Student: The target is a DUF1801 domain-containing protein from Serratia, possibly just one domain of it: MVQQVRRIAAACGNGVTESVKYGGIMFAHSQFFCGVFAYRHHVTVEFGHGYRLADSHNQLEGSGQYRRHIKLHSPAEVKSKHLADYIQQAYALTTG

The starting binder is an antibody Fv: VH: EVKLVESGGDLVKPGGSLKLSCAASGFTFSNSIMSWVRQTPDKRLEWVATILPIFGSTYYPDSVKGRFTISRDNAKNTLYLQIDSLKSEDTAIYFCARVGYGVPLDYWGQGTSVTVSS VL: DIVMTQSPATLSVTPGDRVSLSCRASQTVNLNLHWYQQKSHESPRLLIKFASELASGIPSRFSGSGSGSDFTLSINSVEPEDVGVYYCQNTRGGPYTFGGGTKLEIK

Predicted structure:
């Protein structure tokens, strides 16, 4: 699952960088746009400005004002939860 | 400066087809989310299509799904809307718009007029 | 679908008046509510994003408030150039529905 998330984030553009921070992998293009965090039974993809993303598939979770996340329990959920669409939107927020 | 110029609007008969174009300049088109929004004669606005830039995912409301196809040519900085099986309710001015910071439409073209009449 | 209801349909005012335009959503849209202005013979332009954030180049007399399902666009001192139609838009999820508009007129 983590490797699938890394591939999606990297495909957004040549300027995408990775860094290991906060116990996970953070993806940036000028600014961080998402992170991926592995846990015992799932992987979480976090969006610091998740409230700005369109949630057409109702996959965004989170009770805070700004942050949203998507939990992945299997590799198949990367596609079934439309993760690539959410990551593209988050990336687009950084390109201005 | 951001510039969006629509073209291809015409008078067509019900059941016909039309392809709209939008020439974009003044921003990095290949990284931008793009939308089509129409304004009907009663001045109501209706979102009709969105295309994401990297993987090409497309979104439509049920009212046009299956009849409208949004596409893009990043090499030509051009957005398209193919509109098939046209109905009288598709009569509108069609605007090309850029999805800005987040999801609001921060730049709009001047629009192109489509009239569906028998 | 989330239905966006704007009121009043038409608002006639005198320059210098403070005005408020209402937008109500049939379901919560959180902060995913935007306001547009359309002047006669022009395309819409973005005024307010995410309920309260002023768009680039928009005069400070415009402001937005609200969250969830009840939103307000305010103009603290109307100017003659503010004549036009004002639309709200939901972008929480598709379809990205617009309100029916409020026409602002000067007496």
């Amino acid at each position: 699952m983590v490797q699938q998330v890394r591939r999606i984030a990297a495909a957004c553009g040549n300027g995408v960088t990775e860094s290991v921070k906060y116990g996970g992998i953070m993806f940036a293009h000028s600014q961080f746009f998402c992170g991926v965090f592995a846990y015992r039974h799932h992987v979480t993809v976090e969006f610091g400005h998740g409230y700005r993303l369109a949630d057409s598939h109702n996959q965004l979770e989170g009770s805070g004002q700004y942050r949203r996340h998507i939990k992945l329990h299997s590799p198949a959920e990367v596609k079934s939860k439309h993760l690539a669409d959410y990551i593209q939107q988050a990336y687009a927020l950084t390109t201005g | 400066e951001v510039k969006l110029v629509e073209s291809g609007g015409d008078l067509v008969k019900p059941g016909g087809s039309l392809k709209l174009s939008c020439a974009a300049s003044g921003f990095t088109f290949s990284n931008s989310i793009m939308s089509w929004v129409r304004q009907t004669p009663d001045k109501r606005l209706e979102w009709v299509a969105t295309i994401l830039p990297i993987f090409g995912s497309t979104y439509y409301p049920d009212s046009v799904k299956g009849r409208f196809t949004i596409s893009r040519d990043n090499a030509k900085n051009t957005l398209y809307l193919q509109i098939d099986s046209l109905k009288s309710e598709d009569t509108a001015i069609y605007f090309c718009a850029r999805v800005g910071y987040g999801v609001p439409l921060d730049y709009w073209g001047q629009g192109t007029s489509v009239t569906v009449s028998s | 679908d989330i239905v966006m209801t704007q009121s009043p349909a038409t608002l006639s005012v005198t320059p210098g008046d403070r005005v408020s335009l209402s937008c109500r959503a049939s379901q919560t849209v959180n902060l995913n509510l935007h306001w547009y202005q359309q002047k006669s013979h022009e395309s819409p332009r973005l005024l307010i994003k995410f309920a309260s954030e002023l768009a680039s180049g928009i005069p400070s007399r415009f402001s937005g408030s609200g969250s969830g399902s009840d939103f307000t666009l305010s103009i603290n001192s109307v100017e003659p150039e503010d004549v036009g139609v004002y639309y709200c838009q939901n972008t929480r999820g598709g379809p990205y529905t617009f309100g029916g508009g409020t026409k602002l007129e000067i007496k």

Where do they meet?

Tutor: Structures and binding outcomes here are all computed, with no experimental support. Antibody residues carry HC or LC, numbered sequentially along each chain; unlabelled residues are the target's. HC CDR2 covers a helical surface around Cys12, Asp85 and Gln88. The LC faces Tyr51, Arg52 and the following loop, with LC Glu53 forming a salt bridge to Arg52.

Student: What's the binding outcome of HC Phe29Ser/Tyr101Leu with LC Gly93Asn?

Tutor: A predicted reduction. HC Leu101, in CDR3, packs against Leu93 and Gly96, and LC Asn93 adds hydrogen bonds, but HC Ile33 loses Ala92. HC position 29 makes no steady contact, though removing its ring might unsettle CDR1.

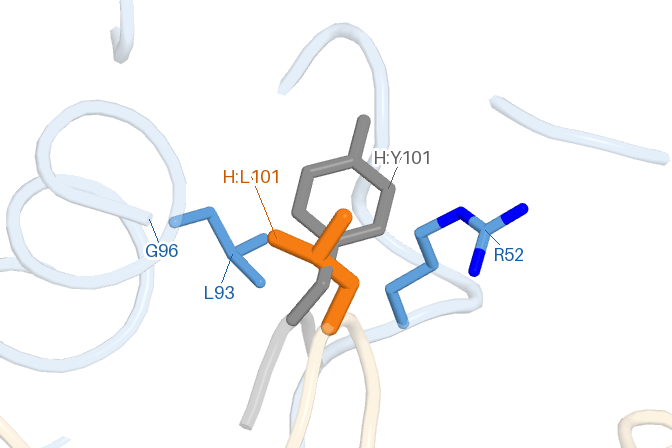
HC Tyr101Leu near Arg52, Leu93 and Gly96, with old side chains gray, new ones orange and target residues blue. In every panel, a dashed line is a polar contact in that particular model; the description keeps to bonds found in a majority of the models.

Student: After HC Ile54Leu with LC Asn32Gly, does the antibody bind more or less avidly?

Tutor: Far less, it seems: no reliable pose is predicted. HC Ile54 lies against Cys12 and Gln88, where leucine's different branching may fit poorly, but glycine could also loosen LC CDR1.

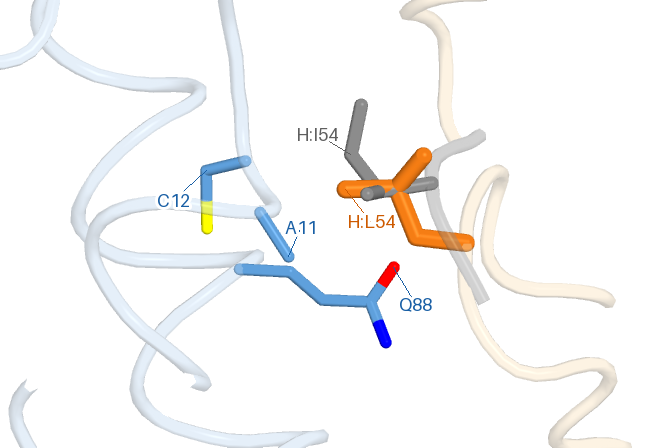
HC Ile54Leu near Ala11, Cys12 and Gln88.

Student: Is HC Leu52Phe with LC Gly93Thr tighter or looser?

Tutor: Tighter, as modelled, and it becomes the current lead. HC Phe52 keeps leucine's contacts with Asp85 and Gln88 and adds Gln89, plausibly because a broad ring covers more helix. LC Thr93 still only brushes the target, though neighbouring LC Gly94 gains a hydrogen bond to Ser56. Either edit could contribute.

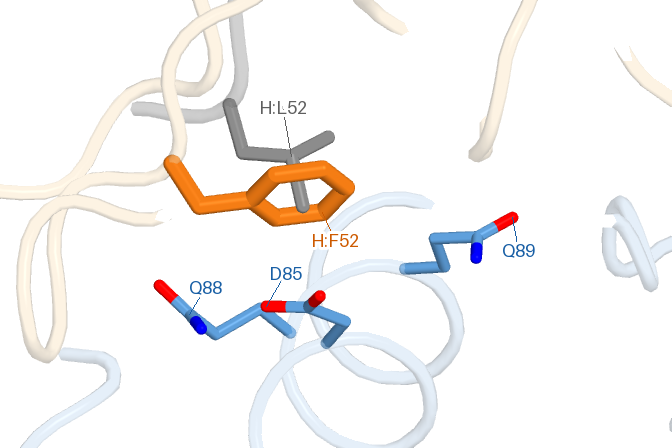
HC Leu52Phe near Asp85, Gln88 and Gln89.

Student: What comes of HC Tyr59Trp/Tyr101Phe with LC Phe50Asn?

Tutor: A large predicted reduction, with no dependable pose. HC Tyr59 hydrogen-bonds to His57 and Asp85, which tryptophan probably cannot reproduce, and the edit at LC Phe50 removes a ring lying against Arg52 and Leu93.

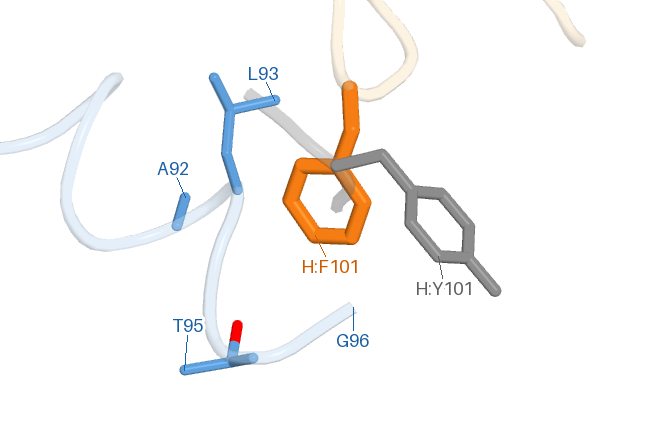
HC Tyr101Phe near Ala92, Leu93, Thr95 and Gly96.

Student: Does HC Asn31Ser/Tyr101Ser with LC Asn32Phe bind more avidly or less?

Tutor: Less, by prediction. LC Phe32 gains packing against Arg52, Leu53 and Ala54, but the serines lose backbone contacts: HC position 31 its hydrogen bond to Cys12, and HC position 101 its bond to Ala92. Those losses may outweigh the gain.

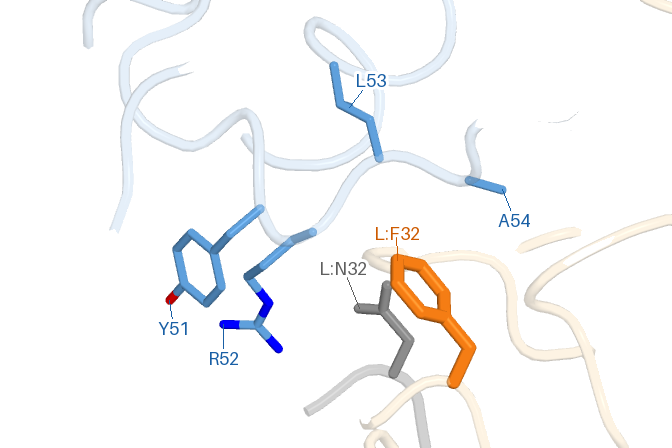
LC Asn32Phe near Tyr51, Arg52, Leu53 and Ala54.

Student: Against the current lead, is HC Pro53Gly/Tyr101Leu tighter or looser?

Tutor: Much looser in the model, which cannot place it confidently. HC Pro53 rests on Gln88; glycine removes that surface and may make CDR2 too flexible, though the accompanying leucine clouds the cause.

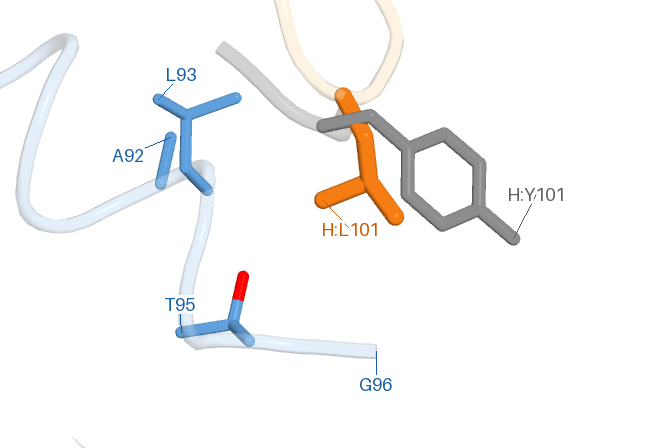
HC Tyr101Leu near Ala92, Leu93, Thr95 and Gly96.

Student: What's the outcome of HC Phe52Met/Ser57Tyr with LC Asn32Gly?

Tutor: A large predicted reduction, leaving no credible pose. Methionine gives up the flat ring on the helix, and tyrosine may be too long to preserve HC Ser57's hydrogen bond to Asp85.

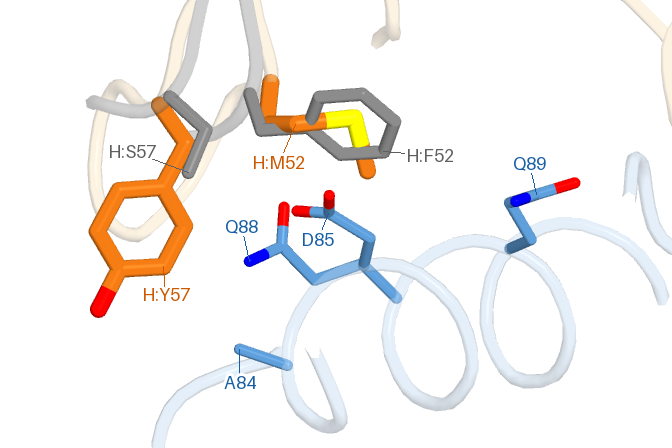
HC Phe52Met/Ser57Tyr near Ala84, Asp85, Gln88 and Gln89.

Student: After HC Pro53Tyr, is binding more or less avid?

Tutor: Far more avid, the prediction says, making this the current lead. Proline packs only against Gln88. Tyrosine packs against Cys12 too, and hydrogen-bonds to the Cys12 backbone and, through its own backbone, to Gln88. This edit stands alone, so the credit is its own, probably for bridging two helices.

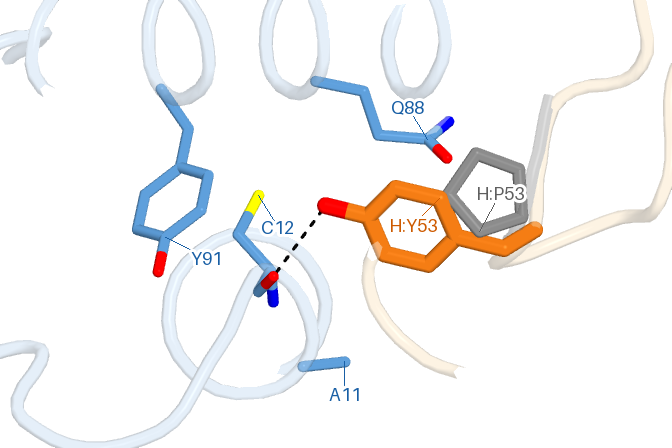
HC Pro53Tyr near Ala11, Cys12, Gln88 and Tyr91.

Student: Is HC Gly102Ser/Val103Thr with LC Tyr96Gly tighter or looser?

Tutor: Neither; predicted affinity about matches the current lead, which stays. HC Ser102 gains packing and a hydrogen bond to Gln89, while HC Thr103 loses Gln89 and LC position 96 loses its bond to Ser56. The changes may cancel.

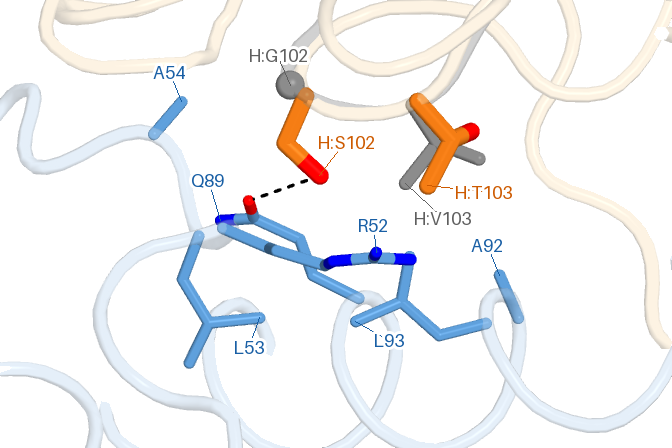
HC Gly102Ser/Val103Thr near Ala54, Gln89, Ala92 and Leu93.

Student: What results from HC Phe52Lys with LC Lys49Thr/Glu53Tyr?

Tutor: A large predicted reduction, with no trustworthy pose. A flexible, charged chain replaces the ring on the helix, and LC Tyr53 lacks the negative charge that pairs with Arg52. Either could be costly.

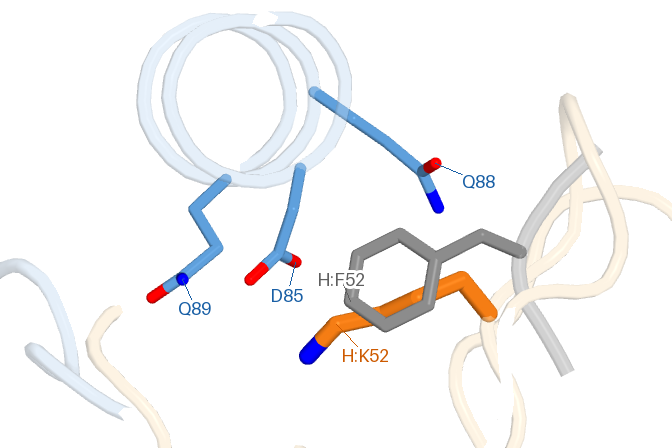
HC Phe52Lys near Asp85, Gln88 and Gln89.

Student: Does HC Val99Met/Gly102Tyr bind more or less avidly?

Tutor: Less avidly, as computed. Neither larger side chain gains a firm contact, and HC Asn31 loses Cys12 and Gly13. Despite some gains elsewhere, extra bulk in CDR3 may shift the fit unfavorably.

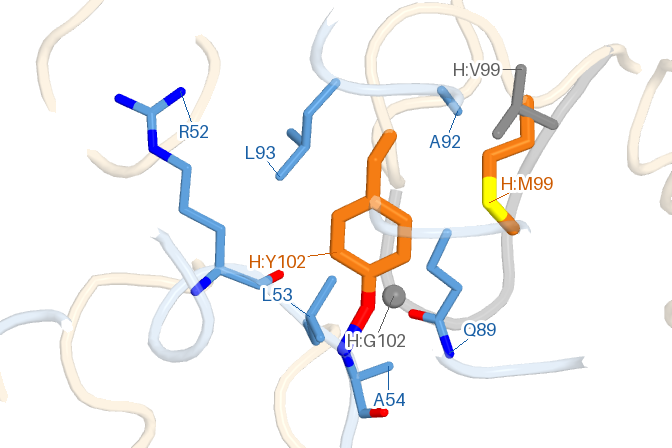
HC Val99Met/Gly102Tyr near Ala54, Gln89, Ala92 and Leu93, with the old binder overlaid on the new pose.

Student: Is HC Phe55Gly/Gly102Ile/Val103Arg tighter or looser?

Tutor: Far looser, by prediction, with placement uncertain. HC Phe55's packing on Ala84 is given up, while bulk and charge arrive where HC Val103 meets Gln89, Ala92 and Leu93, a largely nonpolar patch that may suit arginine poorly.

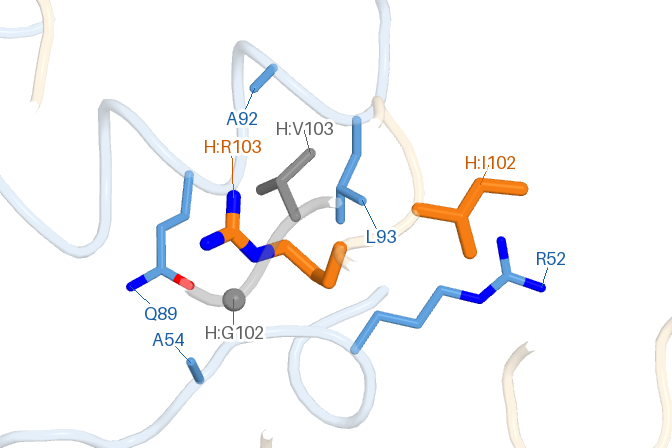
HC Gly102Ile/Val103Arg near Ala54, Gln89, Ala92 and Leu93.

Student: What's the outcome of HC Phe52Asn/Tyr53Ser/Tyr101Leu?

Tutor: A large predicted reduction, and no convincing pose. Both rings around Gln88 become small polar groups, probably unable to cover the helix or reach Cys12. HC Tyr101 also gives up the hydroxyl available to His57.

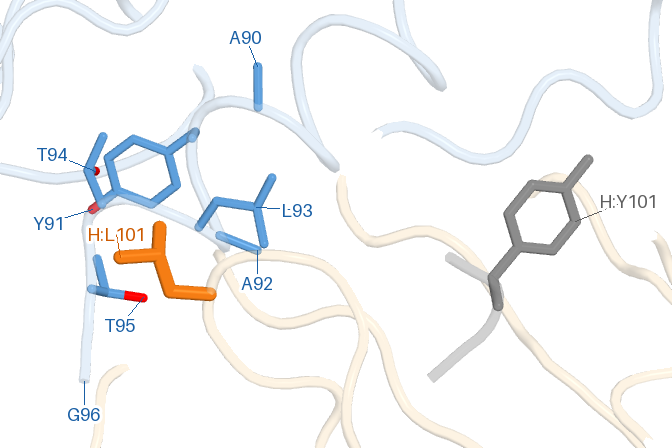
HC Tyr101Leu near Ala92, Leu93, Thr95 and Gly96, with the variant overlaid on the earlier pose.

Student: After HC Tyr101Arg with LC Gly94Ala, is binding more or less avid?

Tutor: Apparently neither; predicted binding looks unchanged, so the current lead stays. HC Arg101 trades contacts with Ala54, His57 and Gln89 for hydrogen bonds to the Thr95 and Gly96 backbone. LC Ala94 bonds to Ser56 through its own backbone. HC position 101 seems to have alternative partners.

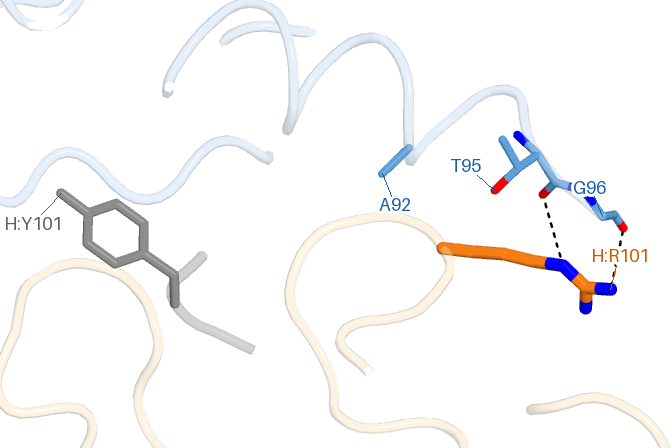
HC Tyr101Arg near Ala92, Thr95 and Gly96, with the old binder overlaid on the new pose.

Student: Is HC Tyr53Pro/Val103Ile with LC Thr93Ser tighter or looser?

Tutor: Looser, as modelled. HC Pro53 keeps Gln88 packing but loses Cys12 and both hydrogen bonds, the likeliest cause. HC Ile103 keeps valine's partners, and LC Ser93 loses only a faint touch.

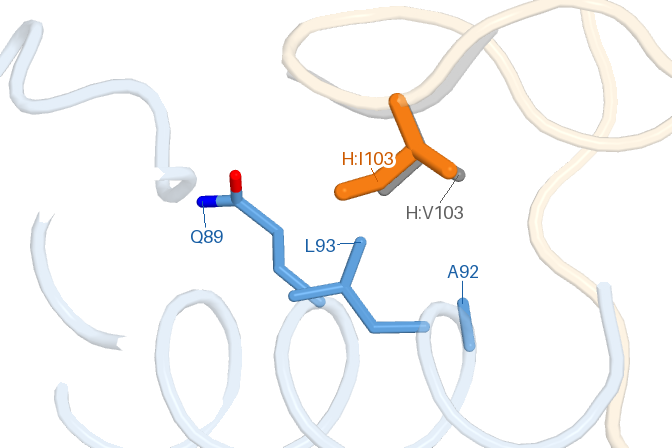
HC Val103Ile near Gln89, Ala92 and Leu93.

Student: What comes of LC Leu31Glu/Phe50Tyr/Gly94Ile?

Tutor: A predicted improvement, and it becomes the current lead. LC Ile94 packs against Ser56 and makes a backbone hydrogen bond there, where glycine hardly touches. LC Tyr50 keeps Arg52 and Leu93, while LC Glu31 loses leucine's packing on Tyr51. HC CDR3 rearranges too, with HC Gly102 bonding to the Ala92 backbone. The added loop contact may help, but no edit is isolated.

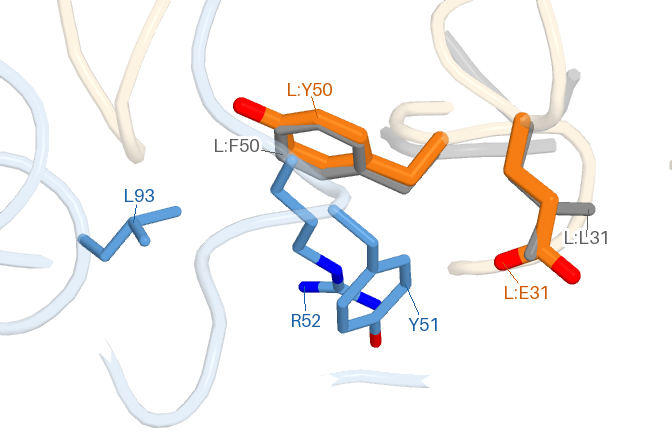
LC Leu31Glu/Phe50Tyr near Tyr51, Arg52 and Leu93.

Student: After HC Gly102Arg, is binding more or less avid?

Tutor: Far less, the model suggests. Arginine keeps the backbone bond to Ala92 and adds packing on Leu93, so contacts don't explain it. Perhaps this position needs something small, which fits the serine, tyrosine and isoleucine variants.

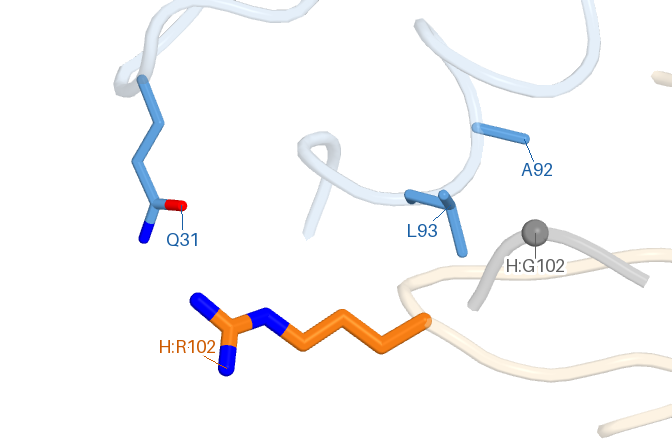
HC Gly102Arg near Gln31, Ala92 and Leu93, with the old binder overlaid on the new pose.

Student: Is HC Asn31Gly/Phe52Ile tighter or looser?

Tutor: Much looser, by prediction. HC Gly31 loses Cys12 and Gly13, and HC Ile52 touches Ala84 instead of Gln89. HC Tyr53 loses its bond to Gln88 and HC Ser57 its bond to Asp85, suggesting that CDR2 sits less well.

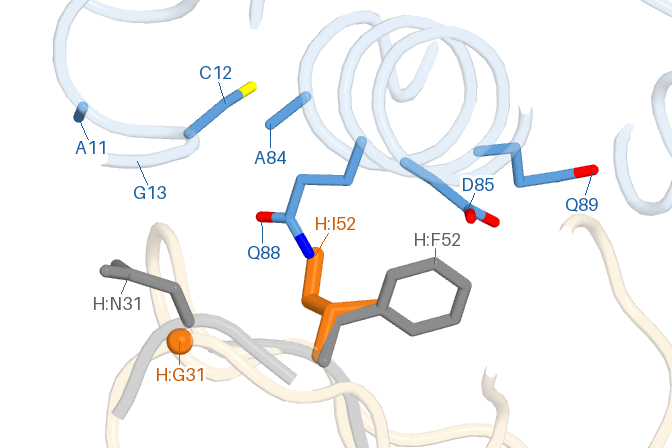
HC Asn31Gly/Phe52Ile near Cys12, Gly13, Asp85, Gln88 and Gln89.

Student: Which design is best overall?

Tutor: The one carrying HC Leu52Phe/Pro53Tyr and LC Leu31Glu/Phe50Tyr/Gly93Thr/Gly94Ile, confidently modelled and predicted to bind far better than the start: VH: EVKLVESGGDLVKPGGSLKLSCAASGFTFSNSIMSWVRQTPDKRLEWVATIFYIFGSTYYPDSVKGRFTISRDNAKNTLYLQIDSLKSEDTAIYFCARVGYGVPLDYWGQGTSVTVSS VL: DIVMTQSPATLSVTPGDRVSLSCRASQTVNENLHWYQQKSHESPRLLIKYASELASGIPSRFSGSGSGSDFTLSINSVEPEDVGVYYCQNTRTIPYTFGGGTKLEIK

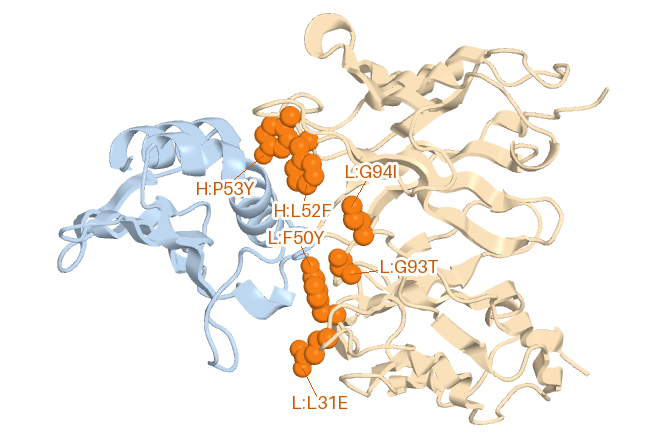
The whole final complex, target pale blue and binder pale orange, with side chains differing from the start as orange spheres.

Student: What does this target want from a binder?

Tutor: The predictions favor aromatic coverage around Gln88: most clearly HC Tyr53 reaching Cys12, and probably HC Phe52 along the helix. Beside them, HC Asn31, Ile54 and Phe55 supply packing, while the hydroxyls of HC Ser57 and Tyr59 meet Asp85. On the LC, they favor a ring at 50 and a negative charge at 53 facing Arg52, and perhaps a nonpolar side chain at 94 against Ser56. Most of these preferences rest on combined edits, so they remain tentative.

HC position 101 appears to accept arginine as well as tyrosine, but HC position 102 seems best kept small. The predictions discourage bulk there, especially arginine, along with removing the CDR2 rings or losing contact with Cys12.